Mutational analysis of a minibinder against an AsnC/Lrp ligand-binding domain

The starting design was a helical minibinder of 91 residues, and its target was a transcription regulator AsnC/Lrp ligand binding domain-containing protein from Bacteria candidate phyla.

Target sequence: MAVHAYVLIRCEGGKMKQVVEQLRKKEHVVRANTVFGDYDIICRIKVSEMPSSFSVLRLEEVVVDEIQKIKGVLNTNTHIVTSMDPHLDQK

Starting design: SRLERLARAFVDNVEEMLLGIKSESTRQALLYMRLKDIEDEFKDYPELKEEFMRLVAELFVERGFPRPVFPEEEGEDSVEAVSARAARRLQ

A model of the two together, with the target as the first chain:
């Protein structure tokens, strides 16, 4: 079972294209797009771990160790998806 | 119904994410990205997709949000394009 999240990213001035390009190379990054407003990038990530209870922990590791470490990233804000997979509803 | 339950859960989760965002341009970009991602999950079930998206639109309007930009209405426009249009409307 996969856990998805949307990571909102603020970048150093002039760095958002470089950061987006680095994000798109990351294994867990599904897509990343520059935006206008109080954030510069919205990045969707997906983590699948066995057992699935480790997926949230792994998601935090991806944000801290991979995304926040990209040169030009100032800060991030992560929102976990709670209802993404309609075929898993058996009832 | 089961589909109505999924639509309510989706809208609830999106609203929670939007509460942390101040800029309308970033809010519209996130909303569009969420709609595009869920549309992809329904791509093999076009009748279900159409009904789900209709339910989602009704729920957003009932809750006092502006009608969202849906991927089918906008064609293949990018998240960046939606964000830029939202930013221009605030001028």
């Amino acid at each position: 079972m996969a856990v998805h999240a949307y990571v909102l990213i603020r970048c150093e001035g002039g760095k958002m294209k470089q950061v987006v390009e680095q994000l798109r190379k990351k294994e867990h990054v599904v897509r990343a797009n520059t935006v206008f407003g109080d954030y510069d990038i919205i990045c969707r990530i997906k983590v699948s771990e066995m057992p699935s209870s480790f997926s949230v922990l792994r998601l935090e590791e991806v944000v801290v160790d991979e995304i926040q470490k990209i040169k030009g990233v100032l800060n991030t804000n992560t929102h976990i998806v709670t209802s993404m997979d309609p075929h898993l509803d058996q009832k | 119904s089961r589909l109505e339950r999924l639509a309510r859960a989706f809208v609830d989760n999106v609203e929670e994410m939007l509460l942390g965002i101040k800029s309308e341009s970033t809010r519209q970009a996130l909303l569009y990205m969420r709609l595009k991602d869920i549309e992809d999950e329904f791509k093999d079930y076009p009748e279900l997709k159409e009904e789900f998206m209709r339910l989602v639109a009704e729920l957003f309007v009932e809750r006092g949000f502006p009608r969202p930009v849906f991927p089918e209405e906008e064609g293949e426009d990018s998240v960046e394009a939606v964000s830029a249009r939202a930013a221009r409307r605030l001028q």

The binder lay across the target's strands and adjoining loops. From helix 1, M17 rested on target Y6, H79 and V81. In helix 2, S25 and T26 hydrogen-bonded to the target's F36–D38 loop, L30 and M33 covered target Y6 and I42, and D37 formed salt bridges with target R31 and R44. Helix 4 ran alongside target N33 to F36.

All structures and binding effects described here were computed, and would need confirmation by experiment. Each variant was built on the best design up to that point, called the template, and compared with it.

1. Under R5L, the interface was predicted to become stronger. Neither arginine nor leucine at this helix 1 position touched the target consistently, so the contacts did not explain the gain. Leucine favors helices and may have acted through the binder's own fold. R5L entered the template.

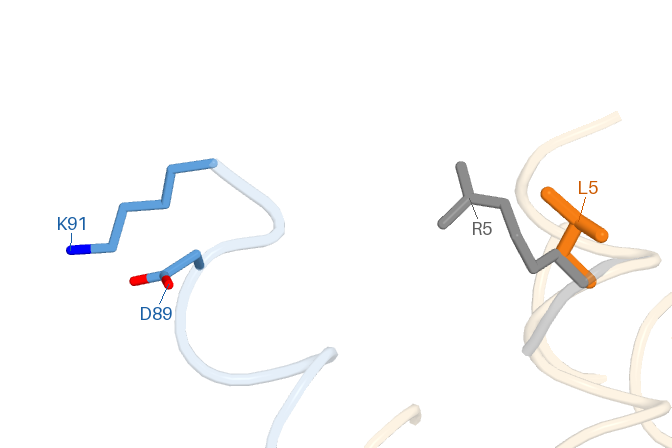
R5L near target D89 and K91, with the old side chain in gray, the new one in orange and target residues in blue. Dashes in these pictures mark polar contacts in a single prediction; the description keeps to bonds found in a majority of the models.

2. The short version for M17I was that predicted binding was worse. Methionine in helix 1 had reached target Y6, H79 and V81, whereas isoleucine reached only H79. Binder T26 also lost its backbone hydrogen bond to target F36, although F10 gained contact with target M84. The shorter, branched side chain apparently filled this site less well in this template, which was left unchanged.

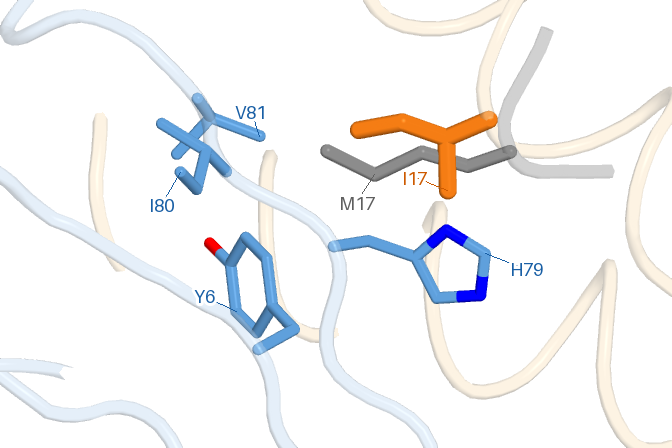
M17I with target Y6, H79, I80 and V81.

3. With R34K in place, the target was expected to be engaged far less well than by the template. Arginine in helix 2 had lain against target Y6 and V81 and hydrogen-bonded to S83; with lysine, the binder could not be placed reliably. Since both carry a positive charge, arginine's flat guanidinium group probably mattered more than its charge. The mutation was discarded.

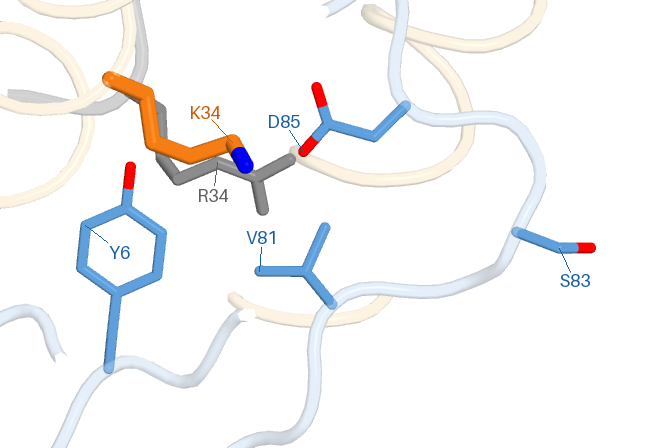
R34K with target Y6, V81, S83 and D85.

4. Modelled engagement by the F10L+R34K+K36V variant waned sharply, and no dependable complex emerged. Binder F10 in helix 1 had only grazed target S83, as had K36 in helix 2 with target R31. R34K had been damaging enough alone to account for the result, so little could be learned about the other mutations. None was kept.

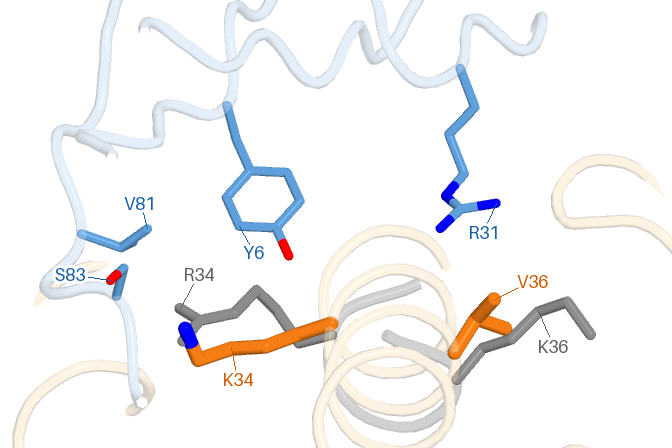
R34K and K36V with target Y6, R31, V81 and S83.

5. Under L30F, the computed interface became weaker. Phenylalanine in helix 2 covered target Y6 and I42 as leucine had, but binder M17 lost its contact with Y6, and K36 came close to the like-charged target R31. The larger ring may have crowded a patch that leucine already filled. Leucine was retained.

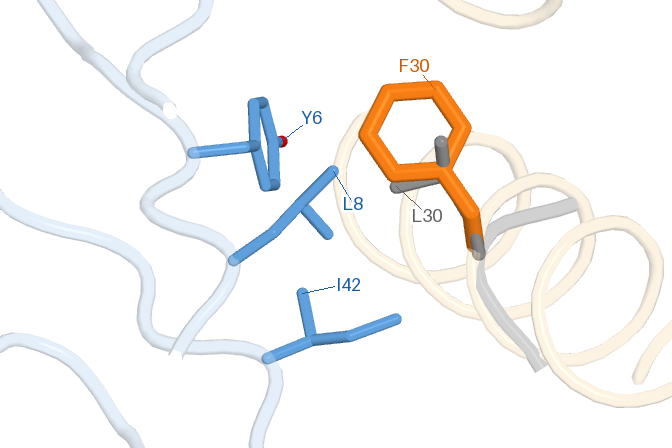
L30F with target Y6, L8 and I42.

6. For R2Y+N13L+E41L, the prediction was much worse binding. In helix 1, R2 had hydrogen-bonded to the backbone of target Q90, and N13 to target T82, while E41 in helix 2 had brushed target R44 and H87. The variant had no credible placement and was dropped. Replacing polar groups with more hydrophobic ones may have cost those bonds, but no single mutation could be blamed.

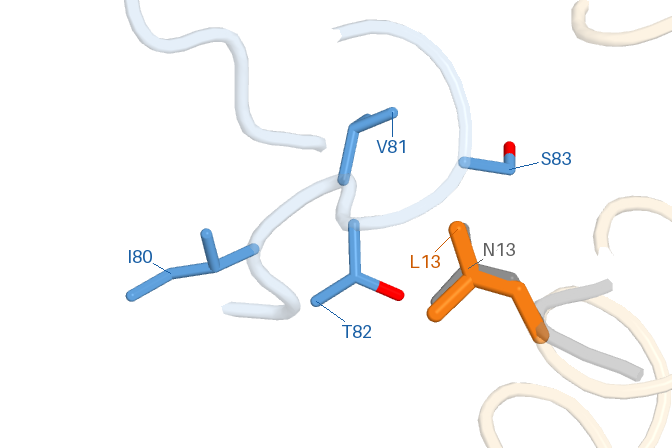
N13L superimposed on the template's pose, with target I80, V81, T82 and S83.

7. With M17W in place, predicted engagement fell far below the template's. Tryptophan kept target Y6 and H79 and exchanged V81 for L8, N77 and T78. Meanwhile, binder K22 and T26 lost backbone hydrogen bonds to target D38 and F36, and S25 no longer rested on F36. The bulky indole seemed to extend its own contacts by shifting the binder away from this loop. Methionine stayed.

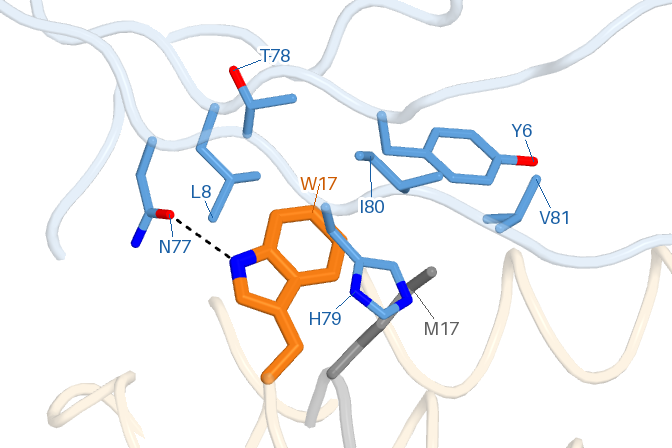
M17W with target Y6, L8, N77, T78, H79, I80 and V81.

8. Engagement by the R2L+L30V+K36E variant was computed to decline steeply, leaving its position on the target uncertain. Leucine could not repeat the side-chain hydrogen bonding of binder R2, and valine had less reach than L30 toward target Y6 and I42. Glutamate at binder position 36 might have complemented target R31, but any benefit was hidden in the combination. The template stood.

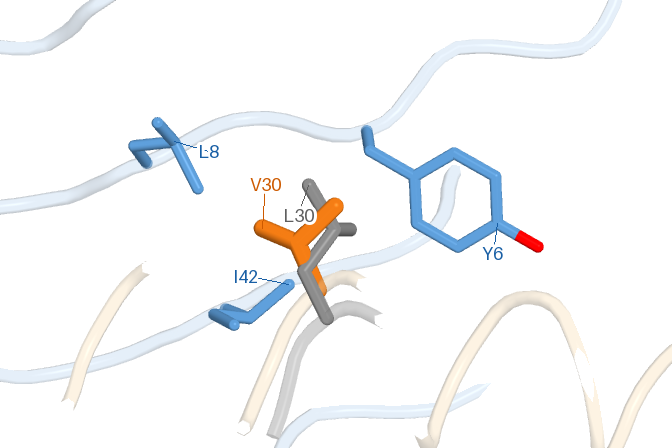
L30V superimposed on the template's pose, with target Y6, L8 and I42.

9. Under E80S, a weaker interface was predicted. Glutamate in helix 4 had formed a salt bridge with target R24, hydrogen-bonded to N33 and lain against N33 and T34. Serine hydrogen-bonded only to T34, through both its backbone and side chain. A new salt bridge between binder D40 and target R31 apparently did not offset the loss of reach and charge, and E80 was kept.

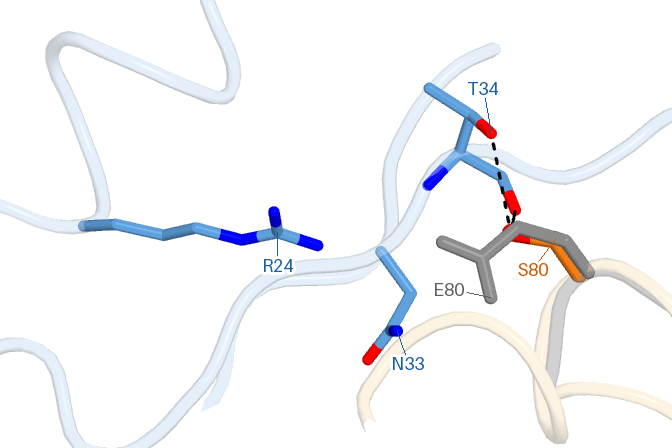
E80S with target R24, N33 and T34.

10. In short, R2S+L6K+K22V was predicted to bind far worse. No trustworthy arrangement was obtained, and the variant was set aside. Binder R2 had bonded to target Q90, L6 had made no lasting contact in this template, and K22, in the loop after helix 1, had bonded through its backbone to target D38. Branched valine could have distorted that loop, although the effects were inseparable.

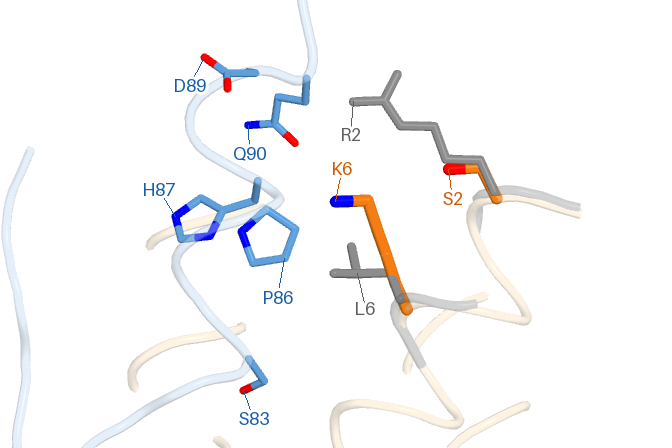
L6K and R2S superimposed on the template's pose, with target S83, P86, H87, D89 and Q90.

11. With S25F in place, the target was modelled as less well engaged than by the template. Both residues, at the start of helix 2, lay against target F36, so the ring found no new partner. Neighboring binder T26 lost a hydrogen bond to target D38 and its contact with Y39. A small residue probably let the helix sit closer to this loop, and serine remained.

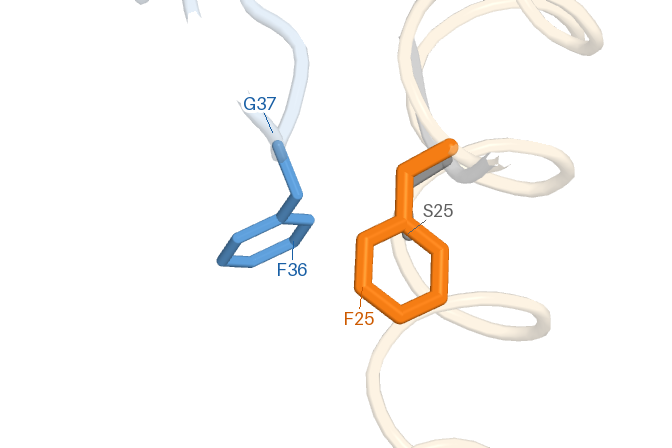
S25F with target F36 and G37.

12. Predicted engagement by the R2K+M17Y+L30A variant dropped greatly, and its binding mode was unresolved. Besides altering the binder residue that bonded to target Q90, it put a rigid ring at position 17 and removed most of the side chain at position 30. Both positions had rested on target Y6, so disruption there was plausible, though untested in isolation. The mutations were not adopted.

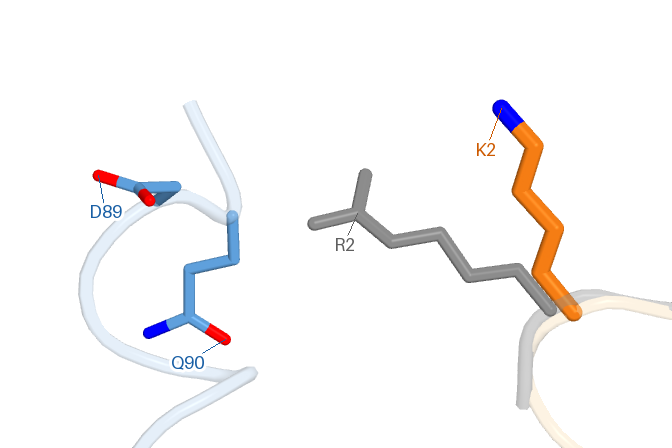
R2K superimposed on the template's pose, with target D89 and Q90.

13. Under R34F, the interface was expected to grow stronger. Phenylalanine kept arginine's contact with target Y6 but gave up V81 and the hydrogen bond to S83. Binder F10 now settled on target V81 and M84, and I21 moved from target L8 to Y39, while M17 lost V81 and T26 lost a bond to D38. Together with R34K, this suggested that a flat group beside Y6 counted for more than positive charge. R34F joined R5L in the template.

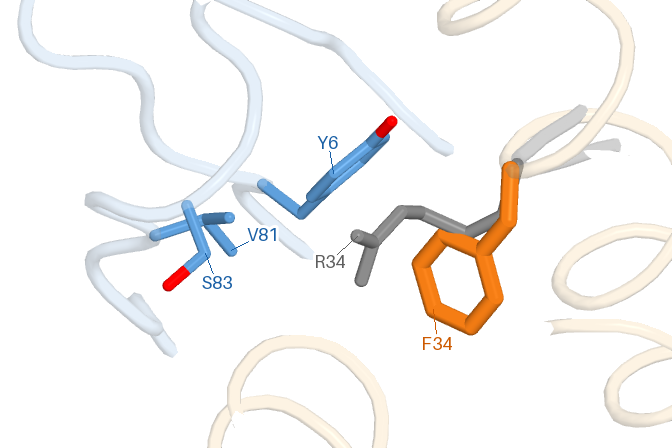
R34F with target Y6, V81 and S83.

14. The prediction for F34D was far worse binding. The ring that had met target Y6 gave way to a short carboxylate, and the complex could no longer be modelled with confidence. Aspartate would cover little of the tyrosine and be costly to bury, consistent with a preference for a large, planar side chain. F34 was preserved.

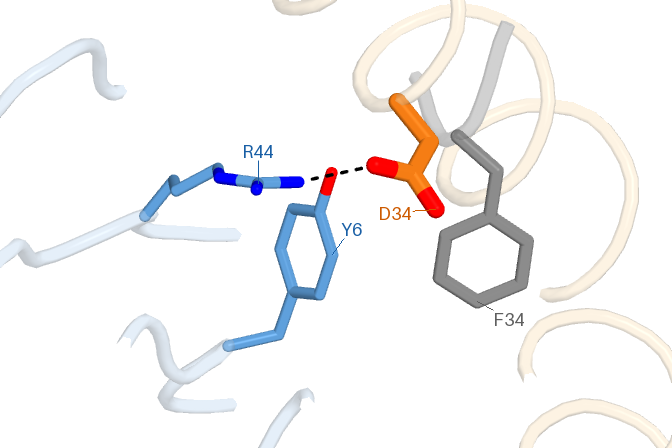
F34D with target Y6 and R44.

15. With K22H in place, the target was predicted to be engaged about as well as by the template. Histidine made the same hydrogen bond to target D38 as lysine. Because that bond came from the backbone of the binder's loop, the side chain probably had some freedom. New contacts elsewhere, including a salt bridge from binder E80 to target R24, brought no clear advantage, and lysine stayed.

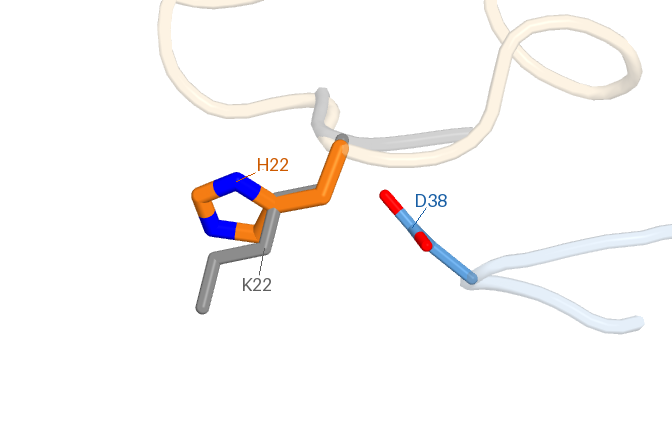
K22H with target D38.

16. Computed engagement by the T26A+F42W+L59R variant diminished severely, with no convincing fit to the target. Alanine lacked the hydroxyl that T26 offered the target's F36–D38 loop, and tryptophan enlarged a helix 2 residue lying on target D85 and P86. L59 in helix 3 had no regular target contact, but a charge there might have disturbed the binder's fold. The cause remained open, and the template was unchanged.

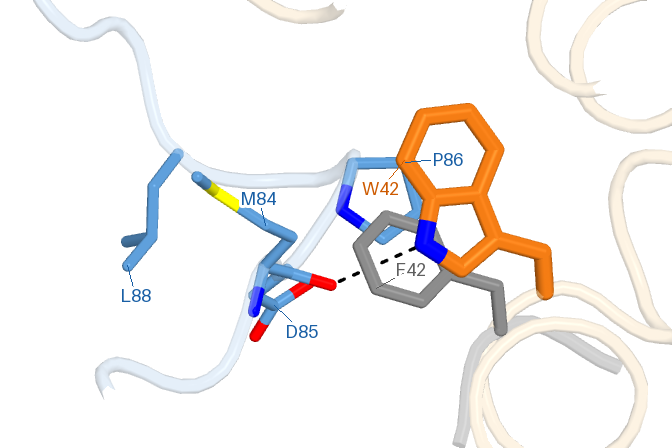
F42W with target M84, D85, P86 and L88.

17. Under M17I+K36Q+F42W, the modelled interface became stronger. Tryptophan kept target D85 and P86 and added a hydrogen bond to the M84 backbone, which phenylalanine could not donate. Glutamine stayed against target R31 without lysine's like charge. Isoleucine held target Y6 and H79 but lost L8, while binder V14 gained target V81. M17I alone had been unfavorable in an earlier template, so it was either outweighed or better suited to this background. No mutation could be credited separately, and all three were carried forward.

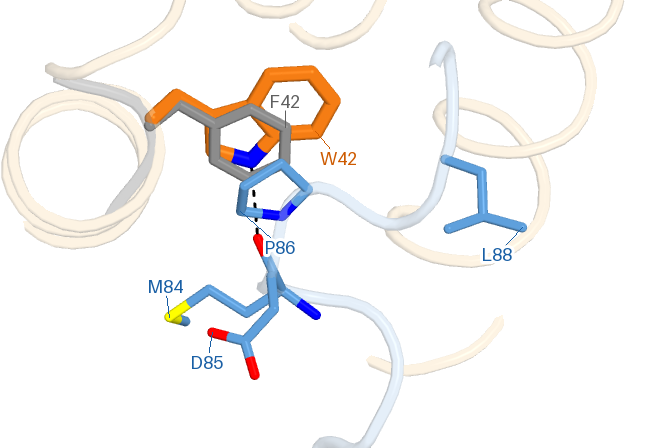
F42W with target M84, D85, P86 and L88.

18. Put briefly, F10Q+G20S+T26A was predicted to bind worse. Binder F10 had covered target V81, S83 and M84, whereas glutamine only skimmed the latter two. Serine at the end of helix 1 gained a hydrogen bond to target H79, where glycine had merely brushed D38. Alanine kept the backbone bond to target F36 but lost threonine's other bonds to F36 and D38 and its contact with Y39. These losses probably outweighed the gains, and the variant was not taken up.

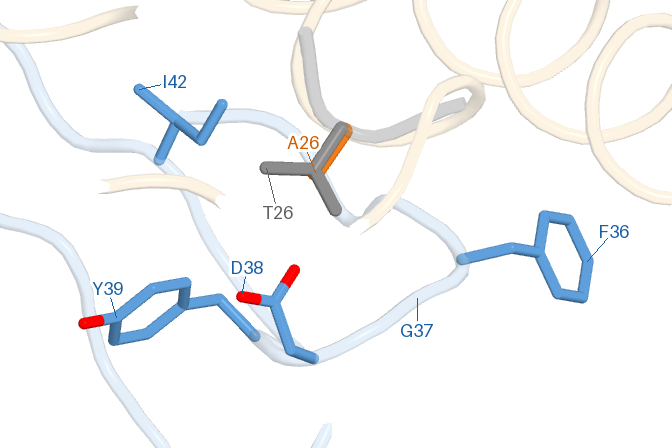
T26A with target F36, G37, D38, Y39 and I42.

The best design overall was variant 17, which carried R5L+M17I+R34F+K36Q+F42W. It was predicted to bind far better than the starting design, and its interface was modelled with confidence.

Final design: SRLELLARAFVDNVEEILLGIKSESTRQALLYMFLQDIEDEWKDYPELKEEFMRLVAELFVERGFPRPVFPEEEGEDSVEAVSARAARRLQ

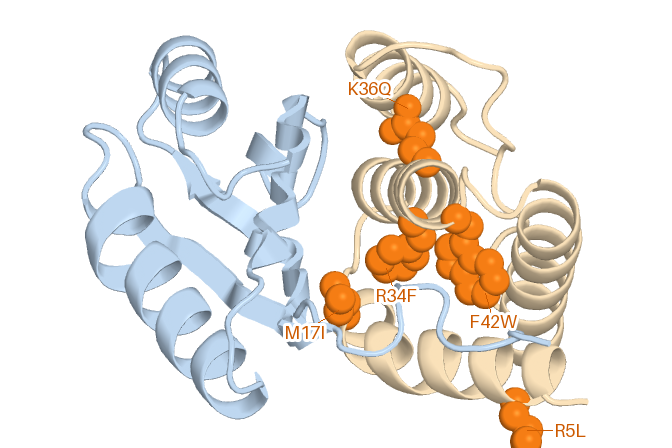
The whole final complex, with the target in pale blue, the binder in pale orange and side chains that differ from the start as orange spheres.

Taken together, the predictions favored a closely fitted hydrophobic cover over target Y6, I42 and H79. This meant a flat side chain at binder position 34, preferably phenylalanine, with leucine at 30 and a medium-sized nonpolar residue at 17. Along the target's V81–P86 stretch, the best model placed aromatic residues at binder positions 10 and 42, although neither was tested alone.

Around this center, the predictions favored polar residues. Binder S25 and T26 and the backbone of position 22 held the target's F36–D38 loop, and glutamate was preferred to serine at 80. In the final model, binder D37, D40 and E41 complemented the basic patch of target R31, R44 and K46, with neutral Q36 alongside. Away from steady contact, leucine was favored over arginine at binder position 5. The predictions argued against lysine or aspartate at binder position 34 and against bulky rings at 17, 25 or 30, each of which came at the expense of other contacts.